Antibody replacements at a helical site on a Streptomyces PqqD family protein

A glutamine near the end of a helix marked this site on the target, a PqqD family protein from Streptomyces. The starting antibody Fv hydrogen-bonded to it from both CDR-H1 and CDR-H3. All structures and changes in binding described here were computed, not measured.

Target sequence: MVLHSIRRTARRTGGERPPQKAVVEGLRAEPDLMAKVLPDGRLDLFSPRTGIRHRCGPLGTSMWIALQQNDWDPGRAAAELAPLWGGDEEGIRAELNGWVGEFLAAGLLTIRPH

Starting Fv: VH: QVQLQESGPGLVKPSETLSLTCTVSGFPIEFTILHWVRQAPGKGLEWLGVIFFPPLTNYNTPFTSRLTISVDTSKNQFSLKLSSVTAADTAVYYCARSRQGAFEHWGQGTLVTVSS VL: EIVLTQSPDFQSVTPKEKVTITCRASQSVGYYLHWYQQKPDQSPKLLIKHADTLHSGIPSRFSGSGSGTDFTLTINSLEAEDAATYYCQQHYKRPRTFGQGTKLEIK

Structure prediction before any mutation:
């Protein structure tokens, strides 16, 4: 999946207040997760605790960084990325939600009470 | 704790290239969103550009032909090059790290004077 | 580009007073507006992010409000160390832009 597909599916830009997290709800990276950006822009992720290994392409690298820098909140991450890519904030948010789902299913992210 | 420190020459001649380096400590730069911002003496703040991985750059429109932002991950540094400078480029230059769209961390700034 | 216009440009204030600074955007920026304090010869310091969220370590006398085009920074009981220049900044659209600044001085 590529960002240009996202840009074609929506025309409104965001700007609304991101939803506040629930008190006990929050996405976190797995503890002690090792992350490395490879020379070709791919992202290499390894959890020594679980043994899980995951590699994503350059798009996944940018999505991971944007999520990490925005407290794993897809709405805030999309708001930061949209002006950088000239893209549609709603489409970018939908893409980020999909990546969060993939990272959760792969065991790279977790939902923690606090 | 994340800390940023600018370095480079304080004096640059007109028509030459202004070159600055920002050293980041306390966090790997490949996982940060990094900016250059400047402030002419007695004036307000002006955003110059941003870089983050896999290297994507975005420059403020007046600077697109003169500005290059680059990164050296082995030194945890990123750099600014501004070509063909004039007196109008005299300013304090800051590097900054953004989170959630806000500039949460700033270097201490370095004055660059453009003078014959 | 989005122009941010602050009011006032300058204000001379007395300690313990309430101070209000406004920022008006030329088009809606939603809540994507931030406030900074800059003391003489120092780098800017983040005070408020996303219009109304107090940044970690900032005294509670500072607060922010507004959305869309009209934003306010309030200092509820001014302290002498609050003498500084204050800037708003938006990240809704590129380029990221700052207001022209509001200088507060102590009488």
């Amino acid at each position: 999946m590529v960002l240009h597909s996202i840009r074609r599916t929506a025309r409104r830009t965001g700007g609304e207040r991101p939803p506040q997290k629930a008190v006990v709800e929050g996405l976190r990276a797995e503890p002690d997760l090792m992350a490395k950006v490879l020379p070709d822009g791919r992202l290499d992720l390894f959890s020594p605790r679980t043994g899980i290994r995951h590699r994503c392409g350059p798009l996944g690298t940018s999505m991971w960084i944007a999520l990490q820098q925005n407290d794993w909140d897809p709405g805030r991450a999309a708001a930061e990325l949209a002006p950088l890519w000239g893209g549609d904030e709603e489409g970018i948010r939908a893409e980020l939600n999909g990546w969060v789902g993939e990272f959760l299913a792969a065991g790279l992210l977790t939902i923690r009470p606090h | 704790q994340v800390q940023l420190q600018e370095s480079g020459p304080g004096l640059v001649k007109p028509s030459e290239t202004l070159s600055l380096t920002c050293t980041v400590s306390g966090f790997p730069i490949e996982f940060t969103i990094l900016h250059w911002v400047r402030q002419a003496p007695g004036k307000g703040l002006e955003w110059l550009g941003v870089i983050f991985f896999p290297p994507l750059t975005n420059y403020n429109t007046p600077f697109t032909s003169r500005l290059t932002i680059s990164v050296d991950t082995s030194k945890n540094q990123f750099s600014l090059k501004l070509s063909s400078v004039t007196a109008a480029d005299t300013a304090v230059y800051y590097c900054a790290r953004s989170r959630q769209g806000a500039f949460e961390h700033w270097g201490q700034g370095t004055l660059v004077t453009v003078s014959s | 580009e989005i122009v941010l216009t602050q009011s006032p440009d300058f204000q001379s204030v007395t300690p313990k007073e309430k101070v209000t600074i406004t920022c008006r955007a030329s088009q809606s920026v939603g809540y994507y507006l931030h406030w900074y304090q800059q003391k003489p010869d120092q780098s800017p310091k983040l005070l408020i992010k996303h219009a109304d969220t107090l940044h970690s370590g900032i005294p509670s006398r500072f607060s922010g409000s507004g959305s869309g085009t009209d934003f306010t920074l309030t200092i509820n009981s001014l302290e002498a160390e609050d003498a500084a220049t204050y800037y708003c900044q938006q990240h809704y659209k590129r380029p990221r832009t700052f207001g022209q600044g509001t200088k507060l001085e102590i009488k």

Antibody residues carry H: or L: for the heavy or light chain and are numbered sequentially along each, while target residues have no prefix. The glutamine was Gln69. Each design was made from, and compared with, the best one so far, called the reference.

H:E30D was predicted to diminish binding sharply. In CDR-H1, H:Glu30 had rested against Val37, on a target strand, and the aspartate variant could not be placed reliably. Since the charge was unchanged, the likely problem was reach, aspartate being a methylene shorter.

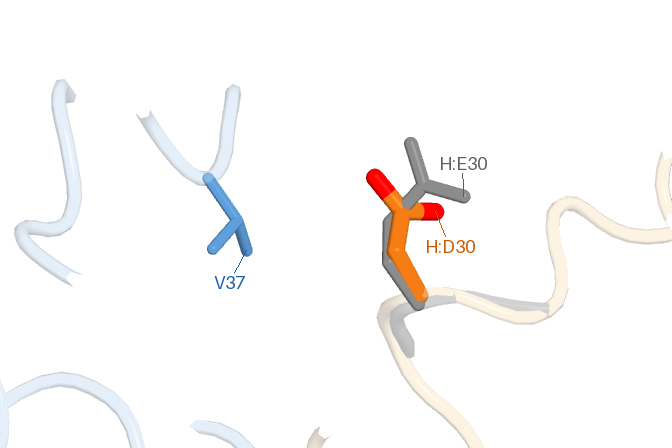
H:E30D beside Val37, overlaid on the earlier design's pose, with the old side chain gray, the new one orange and target residues blue. Each close-up shows one of several predicted models, with close polar atoms joined by dashes; the text goes by what most predictions agree on, which may be fewer bonds.

With H:F53S, computed binding went far down. H:Phe53 of CDR-H2 had also leaned on Val37, while its backbone hydrogen-bonded to Ser62. No dependable pose emerged for the variant. Serine could offer the same backbone bond, which pointed to the missing nonpolar ring as the cause.

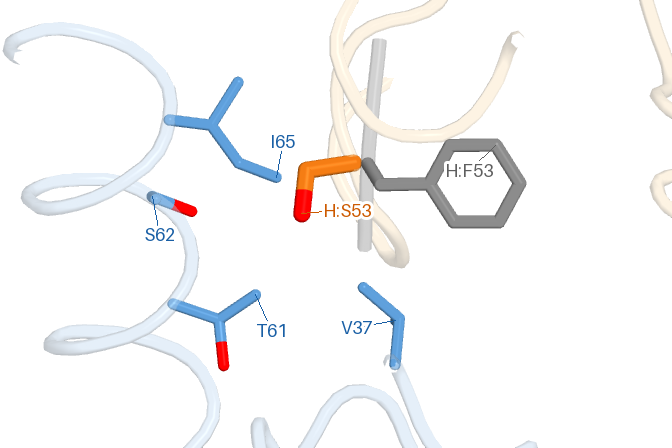
H:F53S with Val37, Thr61, Ser62 and Ile65.

The light-chain replacement L:Y32E was predicted to diminish binding greatly. This CDR-L1 tyrosine had lain against Gly15, Pro18, Ala79 and Glu89, hydrogen-bonding to the last. The new arrangement was uncertain, but a glutamate would probably give up that packing and set one negative charge beside another.

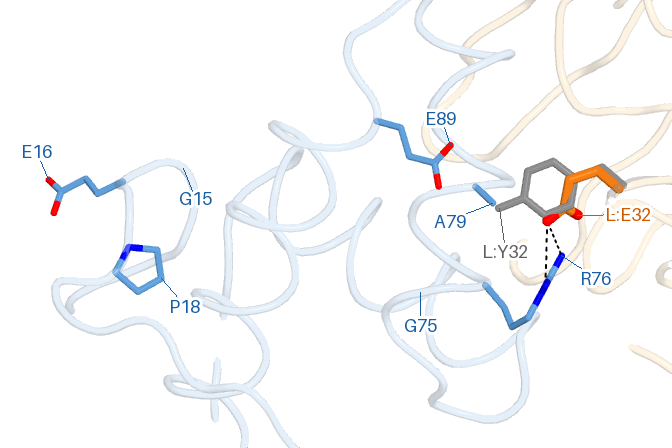
L:Y32E with Gly15, Pro18, Ala79 and Glu89.

Computed binding went down steeply for H:I33N. H:Ile33 in CDR-H1 had packed against Glu80, whereas the asparagine design found no convincing fit. Despite its charged neighbour, the position seemed to need nonpolar surface more than a small amide.

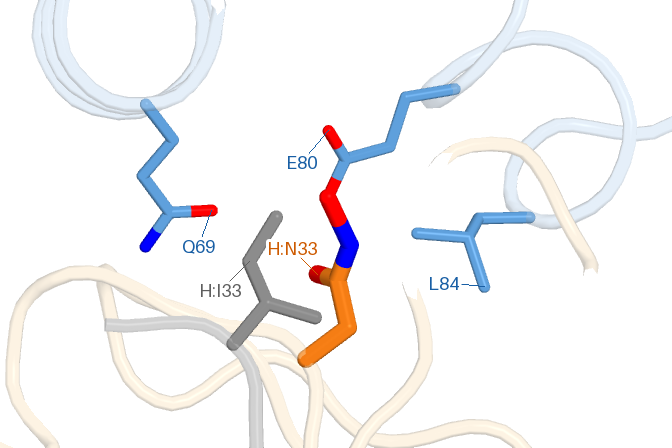
H:I33N near Gln69, Glu80 and Leu84.

H:F52T also sent computed binding far down. The ring of H:Phe52 in CDR-H2 had covered Ser62, Leu81 and Leu84, a largely hydrophobic patch on the helices. Threonine was presumably too short to span it, although the variant's placement was too doubtful to show this.

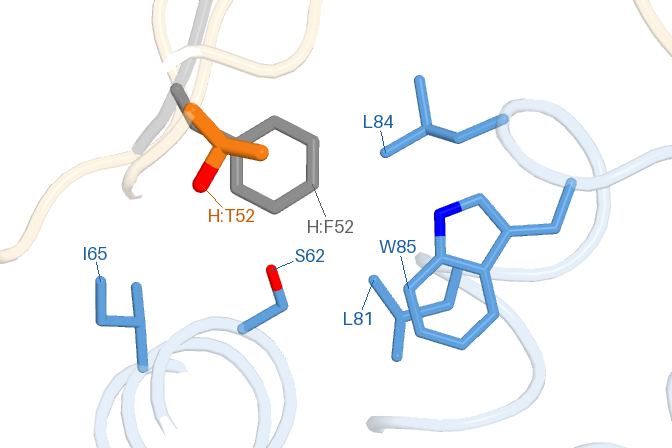
H:F52T with Ser62, Ile65, Leu81, Leu84 and Trp85.

The paired replacement H:Q100S/L:R94S was predicted to boost binding and became the reference. In CDR-H3, H:Gln100 had packed against Asn70 and Arg76 and hydrogen-bonded to both, as well as to Asp71. The serine traded this network for a backbone-to-backbone hydrogen bond with Gln69. In CDR-L3, L:Arg94 had only grazed Pro83 and Leu84, while L:Ser94 settled onto Pro83.

Elsewhere H:Asn58 gained packing against Leu84, but H:Pro54 left Gly41, and the hydrogen bonds from H:Arg99 to the Gln69 backbone and from L:Tyr31 to Gly15 disappeared. Shorter side chains may have let the loops seat better against the helices, though neither replacement was tested alone.

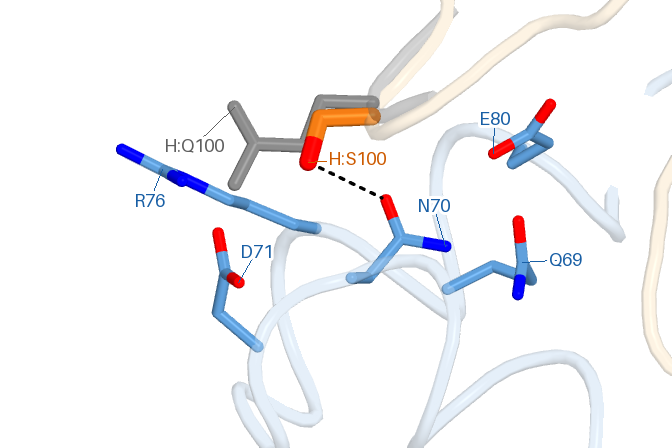
H:Q100S with Gln69, Asn70, Asp71, Arg76 and Glu80.

Against this reference, H:V50Y was predicted to diminish binding severely. H:Val50 in CDR-H2 had just brushed Leu84, and the tyrosine variant had no trustworthy pose. A light contact apparently did not mean there was room for a large ring.

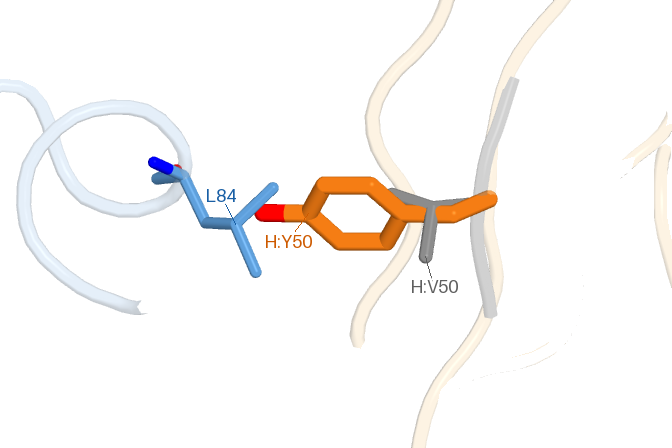
H:V50Y beside Leu84, overlaid on the earlier design's pose.

For H:F31S, computed binding went down a long way. H:Phe31 in CDR-H1 had nestled among Ala35, Lys36, Val37, Leu43 and Ile65, where the strands met a helix. Serine kept the backbone hydrogen bond to Gln69 but none of the packing, suggesting that burial of the side chain was what had been missed.

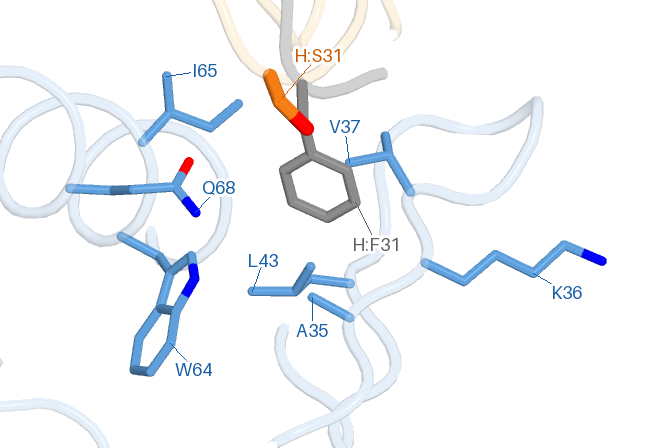
H:F31S with Ala35, Lys36, Val37, Leu43 and Ile65.

H:F31I was predicted to diminish binding. Isoleucine likewise retained only the backbone bond to Gln69, and added packing of H:Phe53 against Val37 and H:Pro54 against Gly41 did not compensate. Hydrophobicity alone seemed insufficient, perhaps because a side chain branched at its beta carbon fitted this patch poorly.

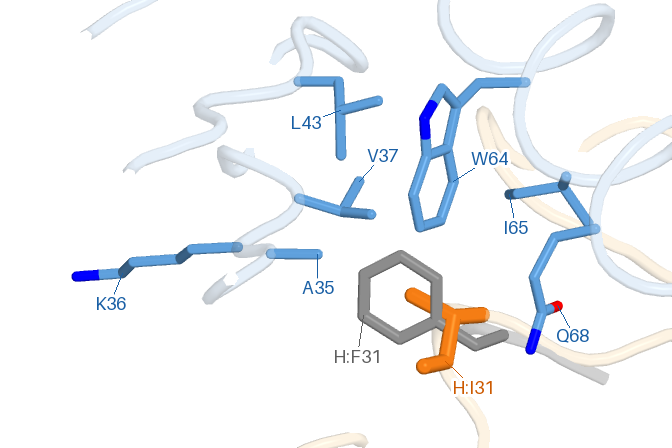
H:F31I with Ala35, Lys36, Val37, Leu43 and Ile65.

Computed binding went sharply down with H:T32S/H:V50Y. H:Thr32 had made only glancing contact with Gln69, as had H:Val50 with Leu84, and the new complex could not be modelled with confidence. The tyrosine had already been very costly alone, so little could be learned about the serine.

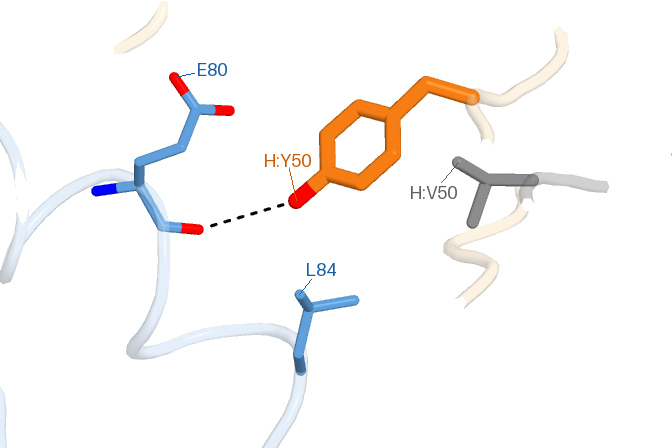
H:V50Y with Glu80 and Leu84.

H:F31L left computed binding about level, and the reference kept its phenylalanine. Of the ring's packing partners, leucine held only Ala35, but its backbone bonded to Gln68 as well as Gln69. H:Phe53 and H:Pro54 made the same gains as with isoleucine, so leucine's better showing plausibly came from reaching Ala35 and from the added hydrogen bond.

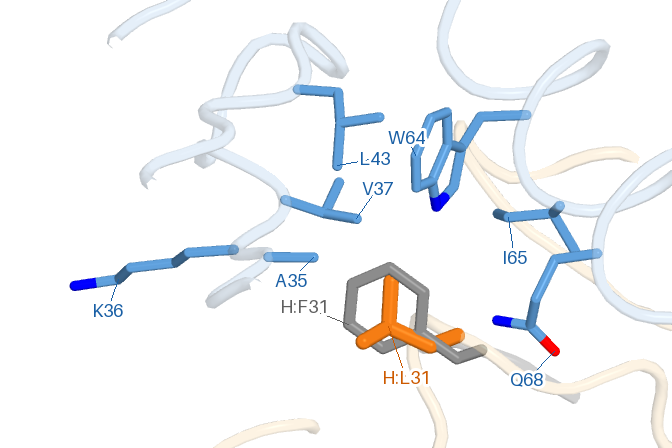
H:F31L with Ala35, Val37, Leu43, Ile65 and Gln68.

With L:Y92R, computed binding went up, and the replacement was carried forward. L:Tyr92 in CDR-L3 had by then been only skimming Pro83 and Glu89, whereas arginine formed a salt bridge with Glu89. A long, positive side chain appeared well matched to that acid. Meanwhile H:Val50 closed onto Leu84, L:Tyr31 met Arg17, and H:Pro54 shifted from Thr61 to Gly41.

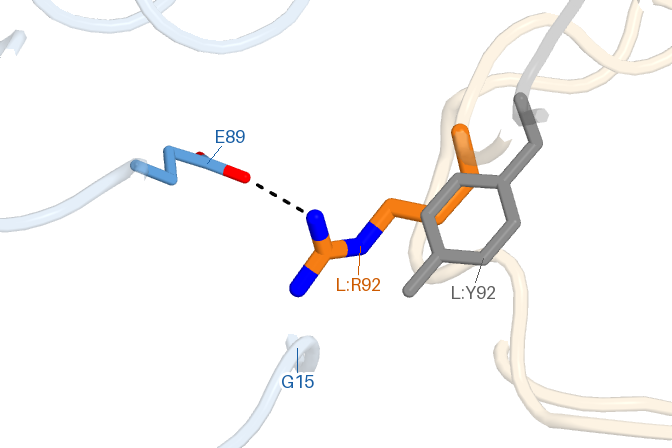
L:Y92R with Gly15 and Glu89.

H:F53N/H:G101Y was predicted to diminish binding heavily. H:Phe53 had supplied its backbone bond to Ser62, and H:Gly101 in CDR-H3 had sat at the edge of Glu80. No reliable pose resulted. Removing one ring, crowding in another where there had been no side chain, or both could have been responsible.

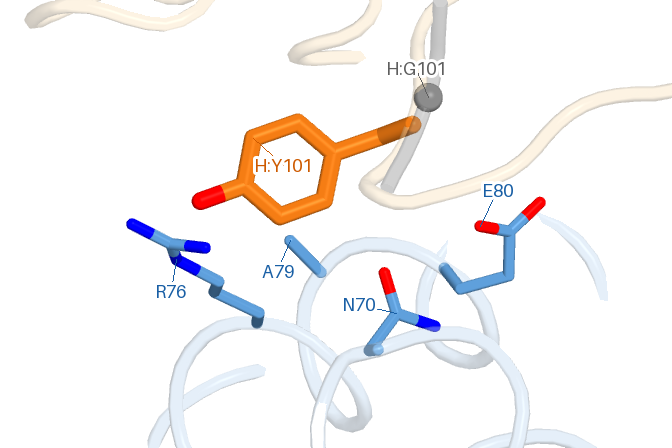
H:G101Y with Asn70, Arg76, Ala79 and Glu80.

Computed binding went down for H:F31A/H:F52S. Alanine preserved the backbone bond to Gln69 but lost the packing around Val37. Serine scarcely reached Ile65 and Leu84, where the ring had covered Ser62, Leu81 and Leu84. Both losses probably contributed. The contacts did not explain why the penalty was milder than that of H:F52T alone in the starting design.

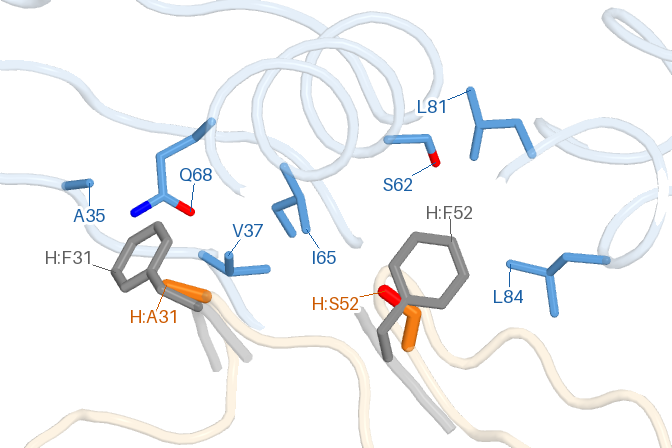
H:F31A/H:F52S with Ala35, Val37, Ser62, Ile65, Leu81 and Leu84.

L:R92S was predicted to diminish binding. The salt bridge to Glu89 vanished, leaving serine in marginal contact with Pro83. As no other contacts changed, this supported the charge pair as the source of arginine's advantage, rather than simple removal of the tyrosine.

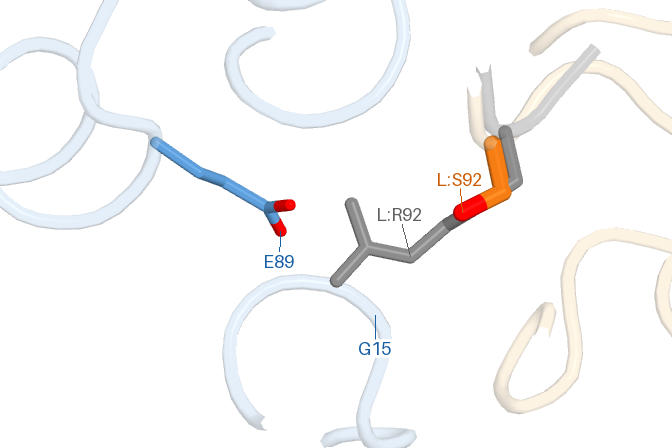
L:R92S with Gly15 and Glu89.

When H:F31S was repeated on the reference carrying L:Arg92, computed binding went down again, though less steeply than before. Serine once more kept the backbone bond to Gln69 and gave up Ala35, Lys36, Val37, Leu43 and Ile65. H:Pro54 regained Thr61, which was apparently not enough in exchange.

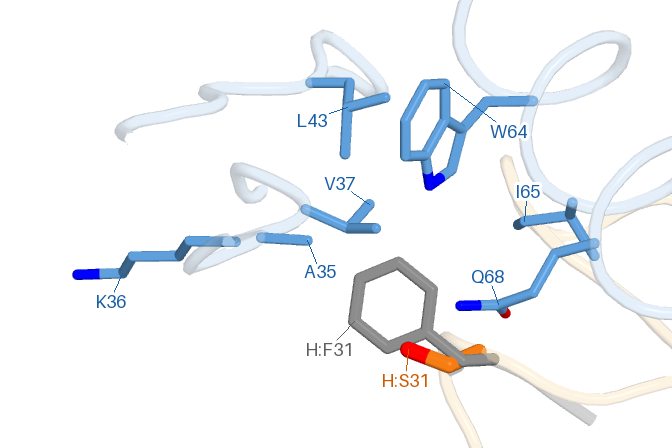
H:F31S with Ala35, Lys36, Val37, Leu43 and Ile65.

H:I33F was predicted to boost binding greatly and became the reference. Isoleucine had packed against Gln69 and Glu80, and phenylalanine kept both while extending to Ala66 and Leu84. The ring seemed to fill the space between the helices more completely, consistent with the poor result for the small, polar asparagine.

Its neighbours changed too. H:Thr32 now packed against and hydrogen-bonded to Gln69, and H:Phe52 reached Ala66. In return, H:Val50 lost its packing against Leu84, H:Pro54 left Gly41, and H:Phe53 gave up its backbone bond to Ser62, which therefore looked dispensable.

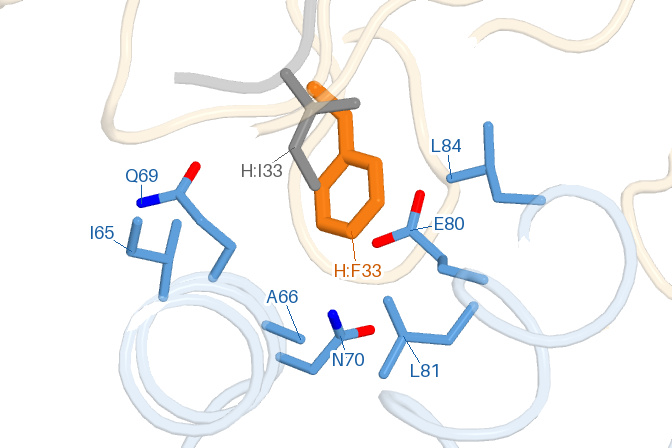
H:I33F with Ala66, Gln69, Glu80 and Leu84.

The best design overall was H:I33F/H:Q100S/L:Y92R/L:R94S. Its computed binding was far above that of the starting Fv, and its interface was predicted with confidence.

Final Fv: VH: QVQLQESGPGLVKPSETLSLTCTVSGFPIEFTFLHWVRQAPGKGLEWLGVIFFPPLTNYNTPFTSRLTISVDTSKNQFSLKLSSVTAADTAVYYCARSRSGAFEHWGQGTLVTVSS VL: EIVLTQSPDFQSVTPKEKVTITCRASQSVGYYLHWYQQKPDQSPKLLIKHADTLHSGIPSRFSGSGSGTDFTLTINSLEAEDAATYYCQQHRKSPRTFGQGTKLEIK

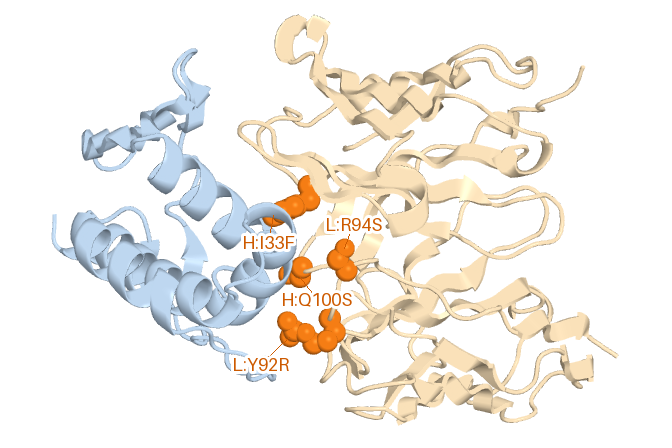
The whole final complex, with the target pale blue, the binder pale orange and side chains that differ from the start as orange spheres.

The predictions favored an aromatic heavy-chain core: H:Phe31 on the patch around Ala35, Val37 and Leu43, H:Phe53 beside Val37 and Ile65, and H:Phe33 and H:Phe52 on the helical surface spanning Ala66 and Leu84. Leucine was a tolerable substitute at H:31. Around that core, the final model held Gln69 through hydrogen bonds from H:Thr32, H:Arg97 and the backbones of H:Phe31 and H:Ser100. Arginines met the target's acids, with L:Arg92 at Glu89, L:Arg96 at Glu80 and H:Arg99 at Asp71, although only the first was tested by replacement. Serines at H:100 and L:94 were favored as a pair.

The predictions went against small or polar side chains in the aromatic core, isoleucine at H:31, shortening H:Glu30, an acid at L:32 near Glu89, and a bulky tyrosine at H:50.